Side-chain swaps in a minibinder against a ketosteroid isomerase-related protein

A phenylalanine on a loop is the most distinctive residue of this site on a ketosteroid isomerase-related protein from Pseudomonadota. Two helices of the 84-residue starting minibinder gathered around its ring. All structures and binding effects described here were computed, not measured.

Target sequence: MTDKLKPRQAMQKLADDISAGRWQDLHMIYSEDTEVRHPQARDQSALLNGRDGLKAHFERFFSTGVSLKATPIHFHDTTDPEVVIGQFTYHGRNGFGMDRFDLEACFIWRVRDGLVIDTTDFLSQPLAPRN

Starting binder: NSPNDVMTPEQKEELKELLRKLAKELAGYMSKEEFDEAMRIVNDPDASEAELMEVSKIIGKAVVKSGKDYGKDMRKVLAFFIFQ

Predicted complex (target, then binder):
């Protein structure tokens, strides 16, 4: 068994897997009873519970045909060694019409025993990309 | 409406209004079959999220054929599915 993921490593793995198009098993980095919050959401995705909830969320997200490539993550460590904040951009290609867009991300993750146990994820609406 | 739909009825109506407008504007870049299917779905009060995604893909293809800049509108369409 490889070493358990530290908080930075867990977030980097999510970004790397998404950038490579490896989204089908993303849910496996989360604990079985994980709690993922999207405070900006107007619907049930505002709170996702459990690994199965994450699996369904990623399937829905990527069924759009979107492809995303993350910029390097700017990490902010916290006084809690289980908690990291990461800021980065996704450069995206829209599955509807192939136009490009950016998503700005600021994620607050708690990682324990190598698994993501809760998050507060802020993700912007799709933005016109900077040229 | 599918029991697995995440969008609220209000979000579906907002998306339908946008897709209807775009389908009419881009009709010249769709086959008759594509336009008829898009219009059937966006006028169906019980359209599922999956059906609205199908229309979004039809419109996306029409945008590419048109060569016109619909980036702002297509980012709005995408947001209904990924910024829930």
């Amino acid at each position: 068994m490889t070493d358990k993921l530290k908080p930075r490593q867990a977030m980097q793995k999510l970004a790397d897997d998404i950038s490579a198009g490896r989204w089908q098993d993303l849910h496996m980095i989360y604990s079985e009873d994980t709690e993922v919050r999207h405070p900006q959401a107007r619907d049930q995705s505002a709170l996702l519970n459990g690994r199965d909830g994450l699996k369904a969320h990623f399937e829905r997200f990527f069924s759009t045909g979107v492809s995303l490539k993350a910029t390097p993550i700017h990490f902010h460590d916290t006084t809690d060694p289980e908690v990291v904040i990461g800021q980065f951009t996704y450069h995206g290609r829209n599955g509807f019409g192939m136009d490009r867009f950016d998503l700005e991300a600021c994620f607050i993750w708690r990682v324990r025993d190598g698994l993501v146990i809760d998050t507060t994820d802020f993700l912007s609406q799709p933005l016109a990309p900077r040229n | 409406n599918s029991p697995n739909d995440v969008m609220t009825p209000e979000q579906k109506e907002e998306l339908k209004e946008l897709l209807r407008k775009l389908a009419k504007e881009l009709a010249g870049y769709m086959s008759k079959e594509e336009f008829d299917e898009a219009m059937r779905i966006v006028n169906d009060p019980d359209a599922s999220e999956a059906e609205l995604m199908e229309v979004s893909k039809i419109i996306g293809k029409a945008v590419v054929k048109s060569g016109k800049d619909y980036g702002k509108d297509m980012r709005k369409v995408l947001a209904f599915f990924i910024f829930q």

That phenylalanine is the target's F96. Every swap was made in the binder and judged against the incumbent, the best design up to that point.

Trial 1, T8Y, gave a predicted gain. In the binder's N-terminal loop, threonine had only grazed the target's R42 and D43, whereas tyrosine lay against both and reached Q44. Binder D5, V6 and Q11 also gained hydrogen bonds to this stretch, suggesting that the broad ring helped seat the loop. This design became the incumbent.

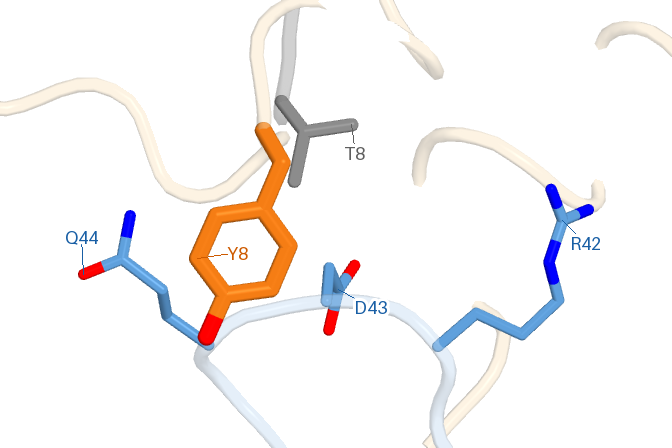
T8Y beside target R42, D43 and Q44, with the old side chain gray, the new one orange and target residues blue. Throughout, dashed lines are the polar contacts of just the one model drawn; the text follows the consensus of the predictions, so the two can differ.

Trial 2, Y8H/M74T, was predicted to be tolerated, without gain. Histidine traded the tyrosine's packing for a hydrogen bond to the target's R42 backbone. In helix 4, threonine kept methionine's contacts with target N94 and F96 and added a hydrogen bond to D99. The incumbent stayed.

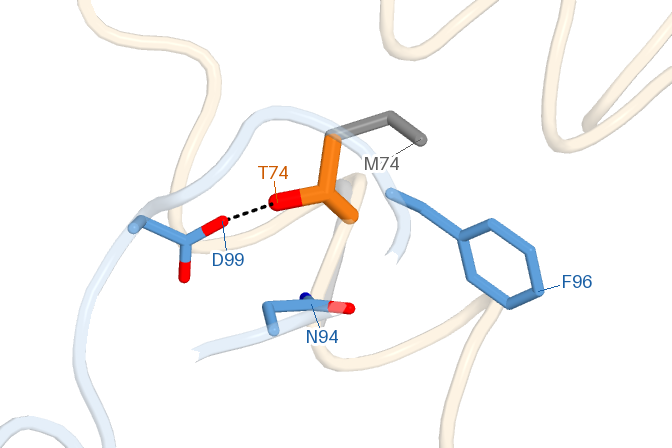
M74T with target N94, F96 and D99.

With R75E in trial 3, the modelled interface deteriorated. This helix 4 arginine had formed a salt bridge with target D99 and lain along F101, P126, L127 and A128. Glutamate touched only M98, probably lacking the reach for that surface, and its charge was ill suited to D99.

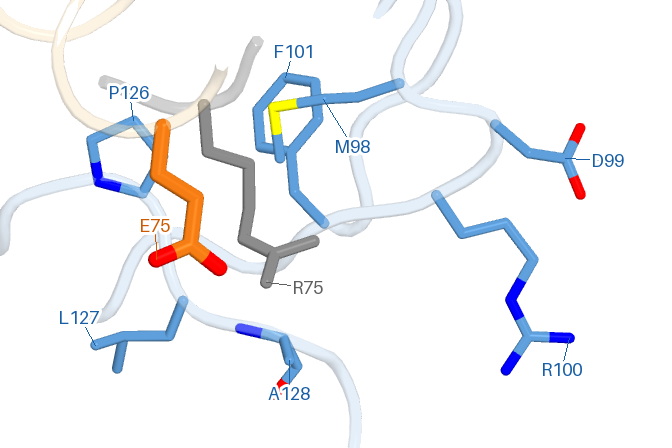
R75E with target M98, D99, F101 and P126 to A128.

M53L, in trial 4, made no appreciable predicted difference and was not kept. Leucine met target S63, T64 and F96 from helix 3 just as methionine had, so either hydrophobic side chain seemed adequate.

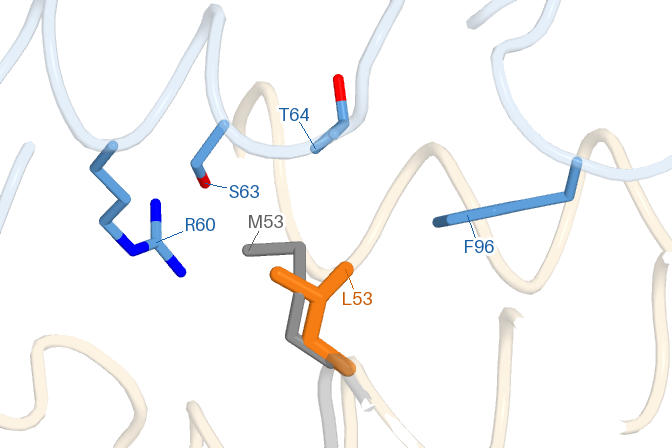
M53L with target S63, T64 and F96.

Trial 5, V6L/L78W, brought a large predicted loss. Leucine at loop position 6 kept most of valine's contacts. In helix 4, L78 had nestled among target T64, N94, F96 and F101, and tryptophan additionally reached F61, V66, L103 and P126. But binder F81 lost target T64 and binder I82 lost L103, so the bulky ring may have crowded out its neighbors.

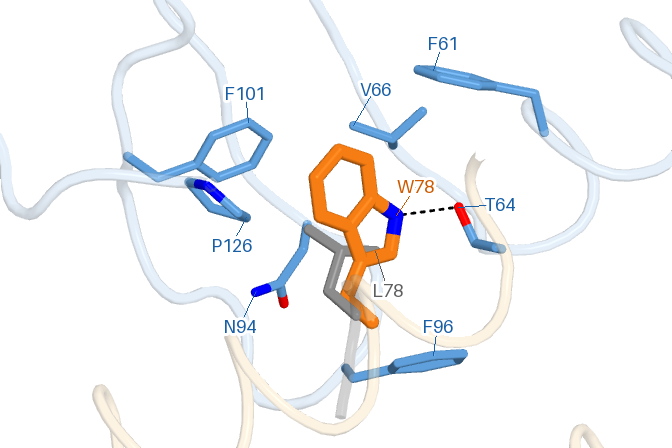
L78W among target F61, T64, V66, N94, F96, F101 and P126.

V77L/Q84T in trial 6 was computed to be neutral and was set aside. Leucine in helix 4 rested on target F96 as valine had. At the C-terminus, glutamine had touched target H38 and made a backbone hydrogen bond to A41, while threonine merely brushed L123. Those terminal contacts appeared dispensable.

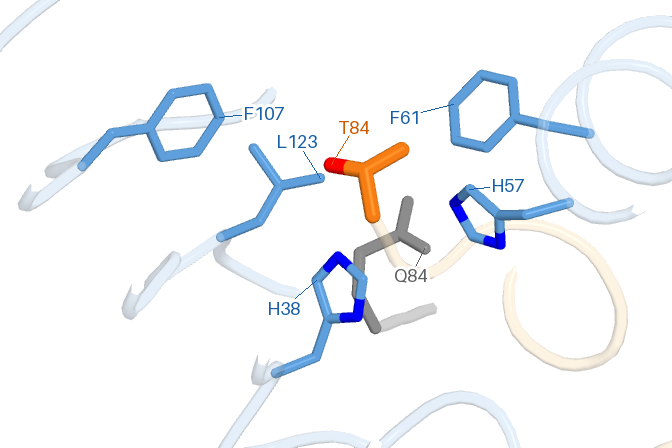
Q84T near target H38, H57, F61, F107 and L123, with the old binder laid onto the new pose.

Trial 7, Y8T/Q11L, left the modelled interface about level, and the incumbent stood. Threonine gave up the ring's packing, and binder D5 and V6 lost hydrogen bonds to target Q44. In helix 1, leucine still lay against target R42 and D43 but could not repeat glutamine's hydrogen bond. The contacts do not explain why this cost so little.

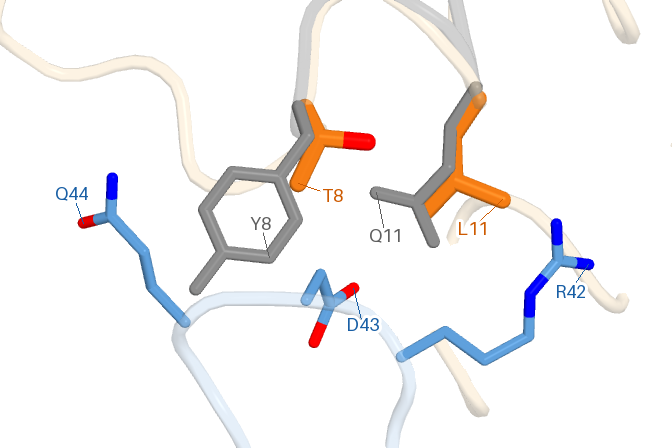
Q11L and Y8T beside target R42, D43 and Q44.

The L78S/F80D design of trial 8 was far less likely to bind, by the model. Serine replaced leucine's packing with a hydrogen bond to target N94. Also in helix 4, aspartate formed a salt bridge with target R42 in place of F80's backbone hydrogen bond to R60. The new polar links probably could not repay the lost hydrophobic burial, though neither swap was tested alone.

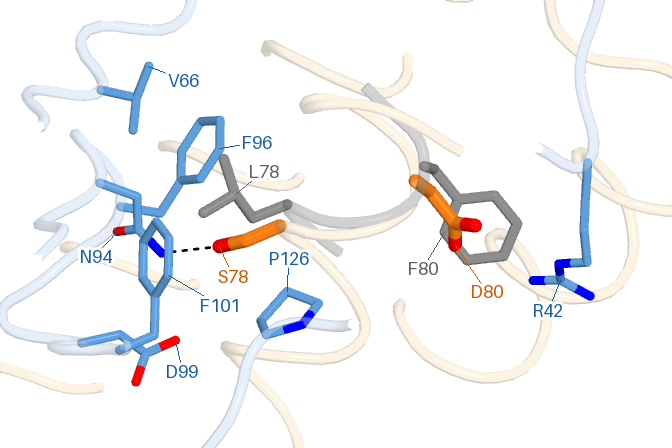
L78S and F80D with target R42, N94, F96 and F101.

In trial 9, R75H/I82Y was predicted to be severely damaging. Of arginine's partners on the target, histidine retained only P126. Tyrosine, late in helix 4, kept isoleucine's contact with target F61 but left L103 for V66 and a hydrogen bond to T64. Lost reach at 75 and excess bulk at 82 could both have contributed.

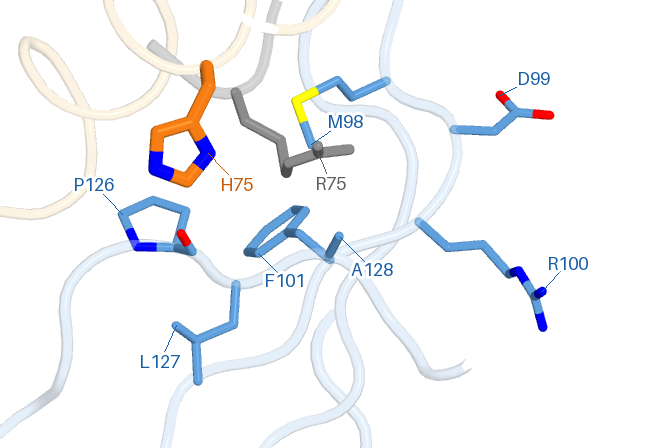
R75H with target D99, F101 and P126 to A128.

R75V/F81H, trial 10, was computed to be unfavorable. Valine, like glutamate before it, reached only target M98. In helix 4, histidine stayed on target F96 but lost phenylalanine's contact with T64 and its backbone hydrogen bond to R60. Every replacement for R75 had thus abandoned F101, L127 and A128, which suggests that length mattered there.

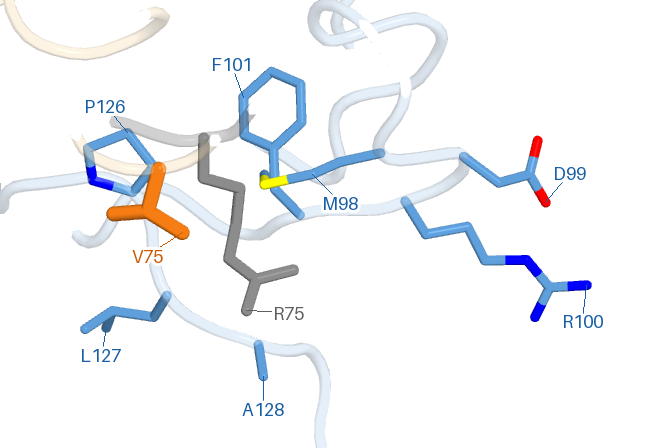
R75V with target M98, D99, F101 and P126 to A128.

Trial 11, M7Y/Q84M, produced a predicted loss. Loop position 7 scarcely met the target with either side chain. Methionine at 84 left target H38 but made backbone hydrogen bonds to A41 and R42. Binder D5 and V6 lost hydrogen bonds to target Q44, but similar losses had been tolerated before, so the cause is unclear.

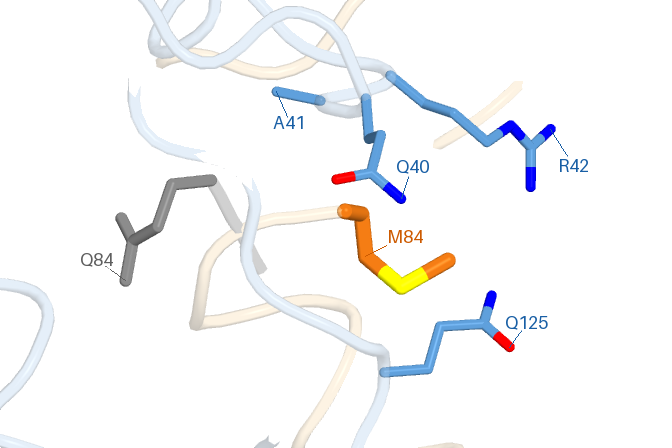
Q84M near target Q40, A41, R42 and Q125, with the old binder laid onto the new pose.

The modelled interface deteriorated with E49S in trial 12. This helix 3 glutamate had formed a salt bridge with target R60, and the short, uncharged serine found no lasting partner. Binder F80 also lost its hydrogen bond to R60, so the glutamate may have held that arginine in position.

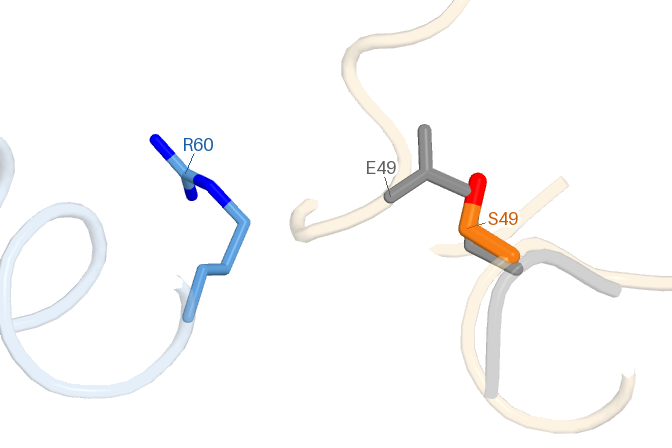
E49S and target R60.

Trial 13, V6L/K57Q, was predicted to be tolerated but did not displace the incumbent. Leucine kept valine's backbone hydrogen bonds to target Q44. In helix 3, glutamine reproduced lysine's hydrogen bond to the target's S63 backbone and its contact with F96. Binder R75 lost its salt bridge to target D99 at no evident cost. The tolerance of V6L here points to L78W as the likely problem in trial 5.

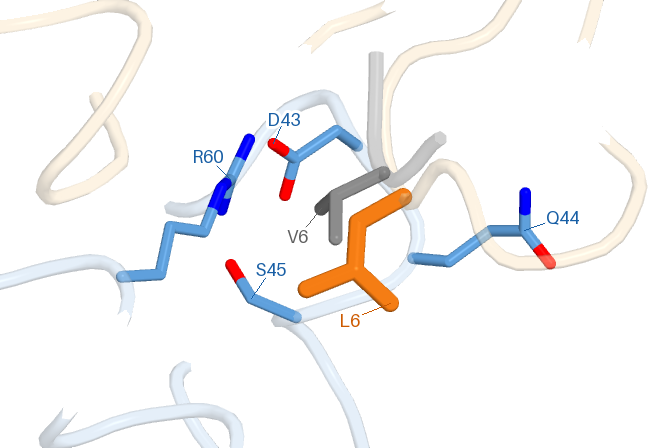
V6L beside target D43, Q44, S45 and R60.

For E14Q/F81L in trial 14, the predicted loss was large. Uncharged glutamine in helix 1 gave up glutamate's salt bridge to target R42. Leucine at 81, like histidine, kept target F96 but lost T64 and the backbone hydrogen bond to R60. Either swap, or both, could have been responsible.

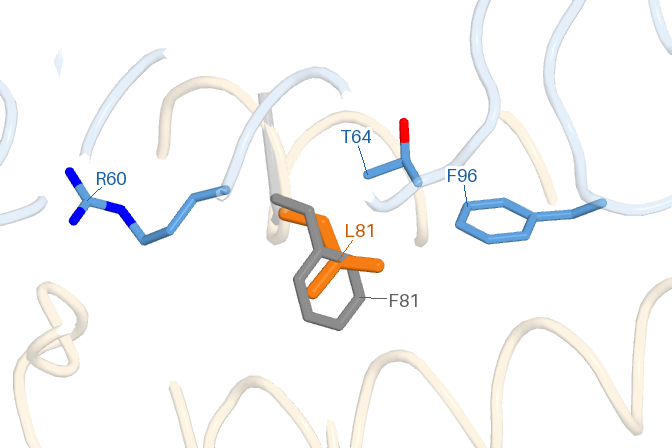
F81L with target R60, T64 and F96.

Trial 15, A79G/F83Y, was computed to be favorable. Glycine in helix 4 loosened alanine's contact with target P126. In the C-terminal loop, tyrosine kept phenylalanine's contacts with target Q40, S124 and Q125, adding A41 and a hydrogen bond to the Q40 backbone. A hydroxyl plausibly suits this polar edge, although its share of the gain was not isolated. Both swaps were carried forward.

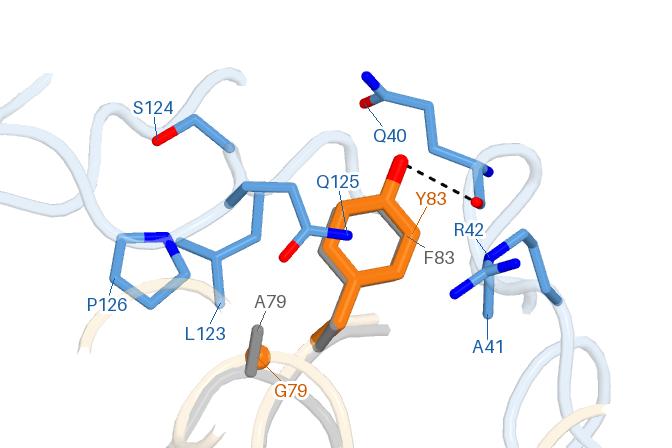
F83Y and A79G with target Q40, A41, S124, Q125 and P126.

With F81Y/Y83G in trial 16, the modelled interface improved. Tyrosine at 81 preserved phenylalanine's contacts with target R60, T64 and F96. Glycine at 83 shed all the ring's contacts but made a backbone-to-backbone hydrogen bond with target R42, and binder Q84 settled against Q125. Glycine's flexibility may have let the tail lie closer, though the credit cannot be divided. This became the incumbent.

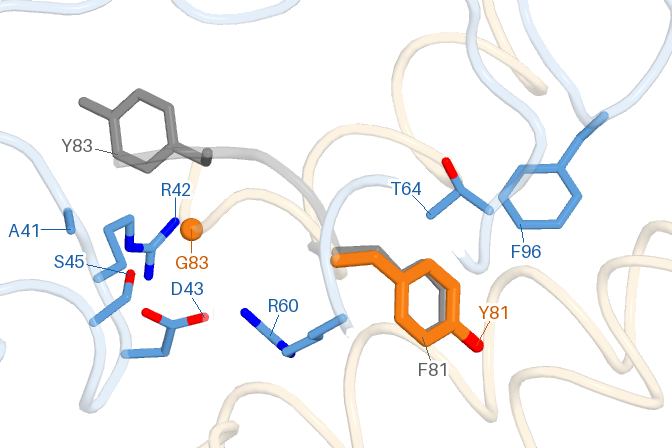
Y83G and F81Y with target R42, R60, T64 and F96.

E49A, in trial 17, was predicted to be damaging. Alanine, like serine, lost the salt bridge to target R60 and offered nothing in return, strengthening the inference that an acid belongs here.

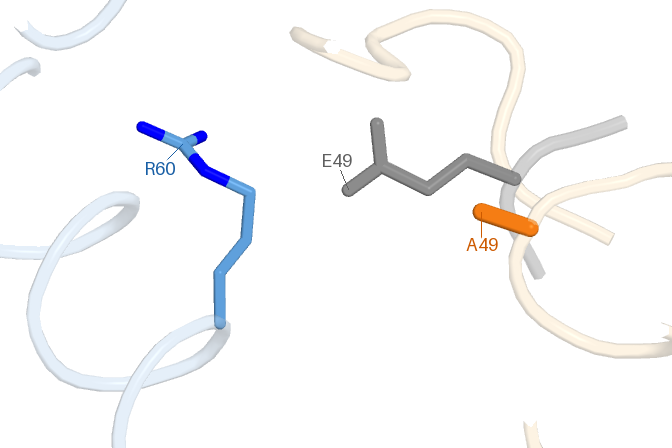
E49A and target R60.

Trial 18, M7K/S56D, made the design much less likely to bind, by the model. Lysine lost methionine's faint contacts, and binder D5 and V6 lost hydrogen bonds to target Q44. In helix 3, aspartate touched target F96 as serine had, but a negative charge against an aromatic ring may be costly. The separate effects remain unknown.

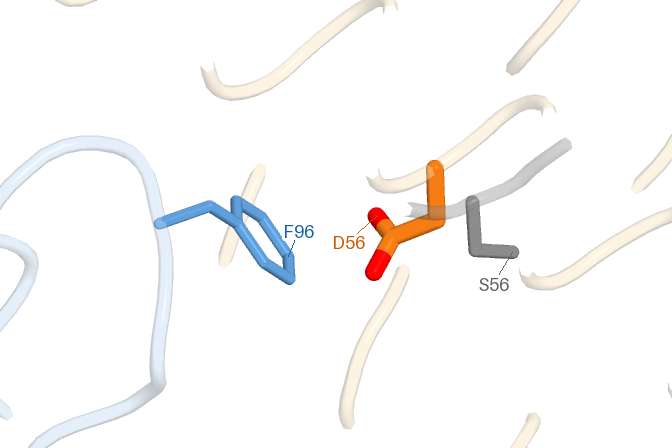
S56D against target F96.

In trial 19, Y8T/G83I was computed to be unfavorable. Threonine again only skimmed target R42 and D43. Isoleucine leaned on target L123, Q125 and P126 but forfeited glycine's backbone hydrogen bond to R42. Either could explain the loss, since Y8 had helped on its own but its removal had been tolerated in other pairs.

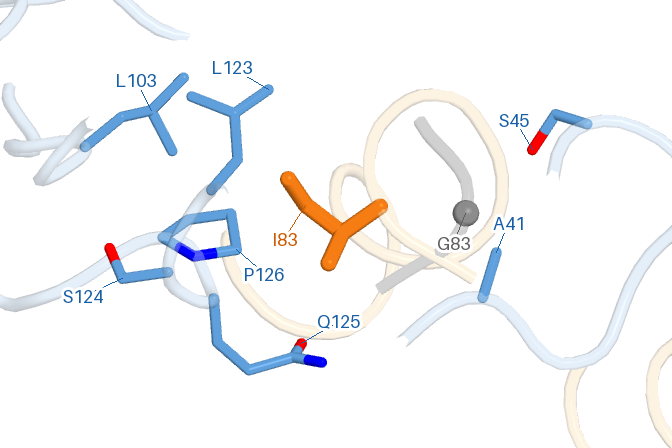
G83I with target L123, Q125 and P126.

The best design overall came from trial 16 and differed from the start by T8Y/A79G/F81Y/F83G. It was far more likely to bind than the start, by the model, and its interface was predicted with confidence.

Final binder: NSPNDVMYPEQKEELKELLRKLAKELAGYMSKEEFDEAMRIVNDPDASEAELMEVSKIIGKAVVKSGKDYGKDMRKVLGFYIGQ

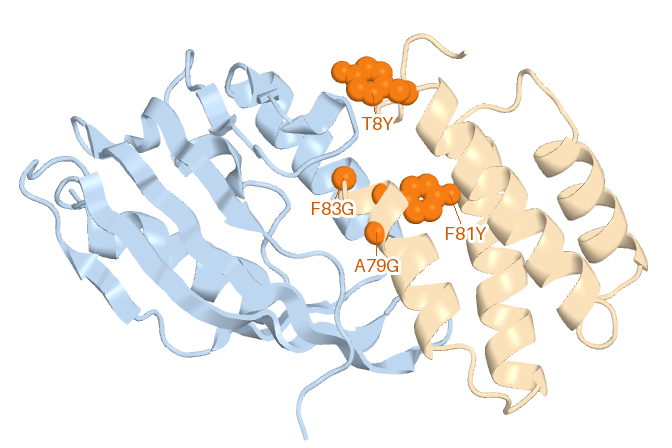
The final complex, with the target pale blue, the binder pale orange and side chains that differ from the start as orange spheres.

The predictions favor a close, mostly hydrophobic fit around the target's F96, T64, F101 and L103. On the binder, that means leucine at 78, isoleucine at 82, phenylalanine or tyrosine at 81, and methionine or leucine at 53. A long arginine at 75 is preferred, apparently more for covering target F101 and P126 to A128 than for its salt bridge to D99, which the final design lacked.

The target's arginines call for acids: binder E49 opposite R60 and, on weaker evidence, E14 opposite R42. The target's R42 to Q44 stretch is best met by backbone hydrogen bonds from both ends of the binder, with tyrosine at 8 and glycine at 83. The predictions argue against shortening 75 or removing the acid at 49. From paired swaps, they also caution against a much larger or smaller residue at 78, tyrosine at 82, histidine or leucine at 81, and aspartate at 56 or 80.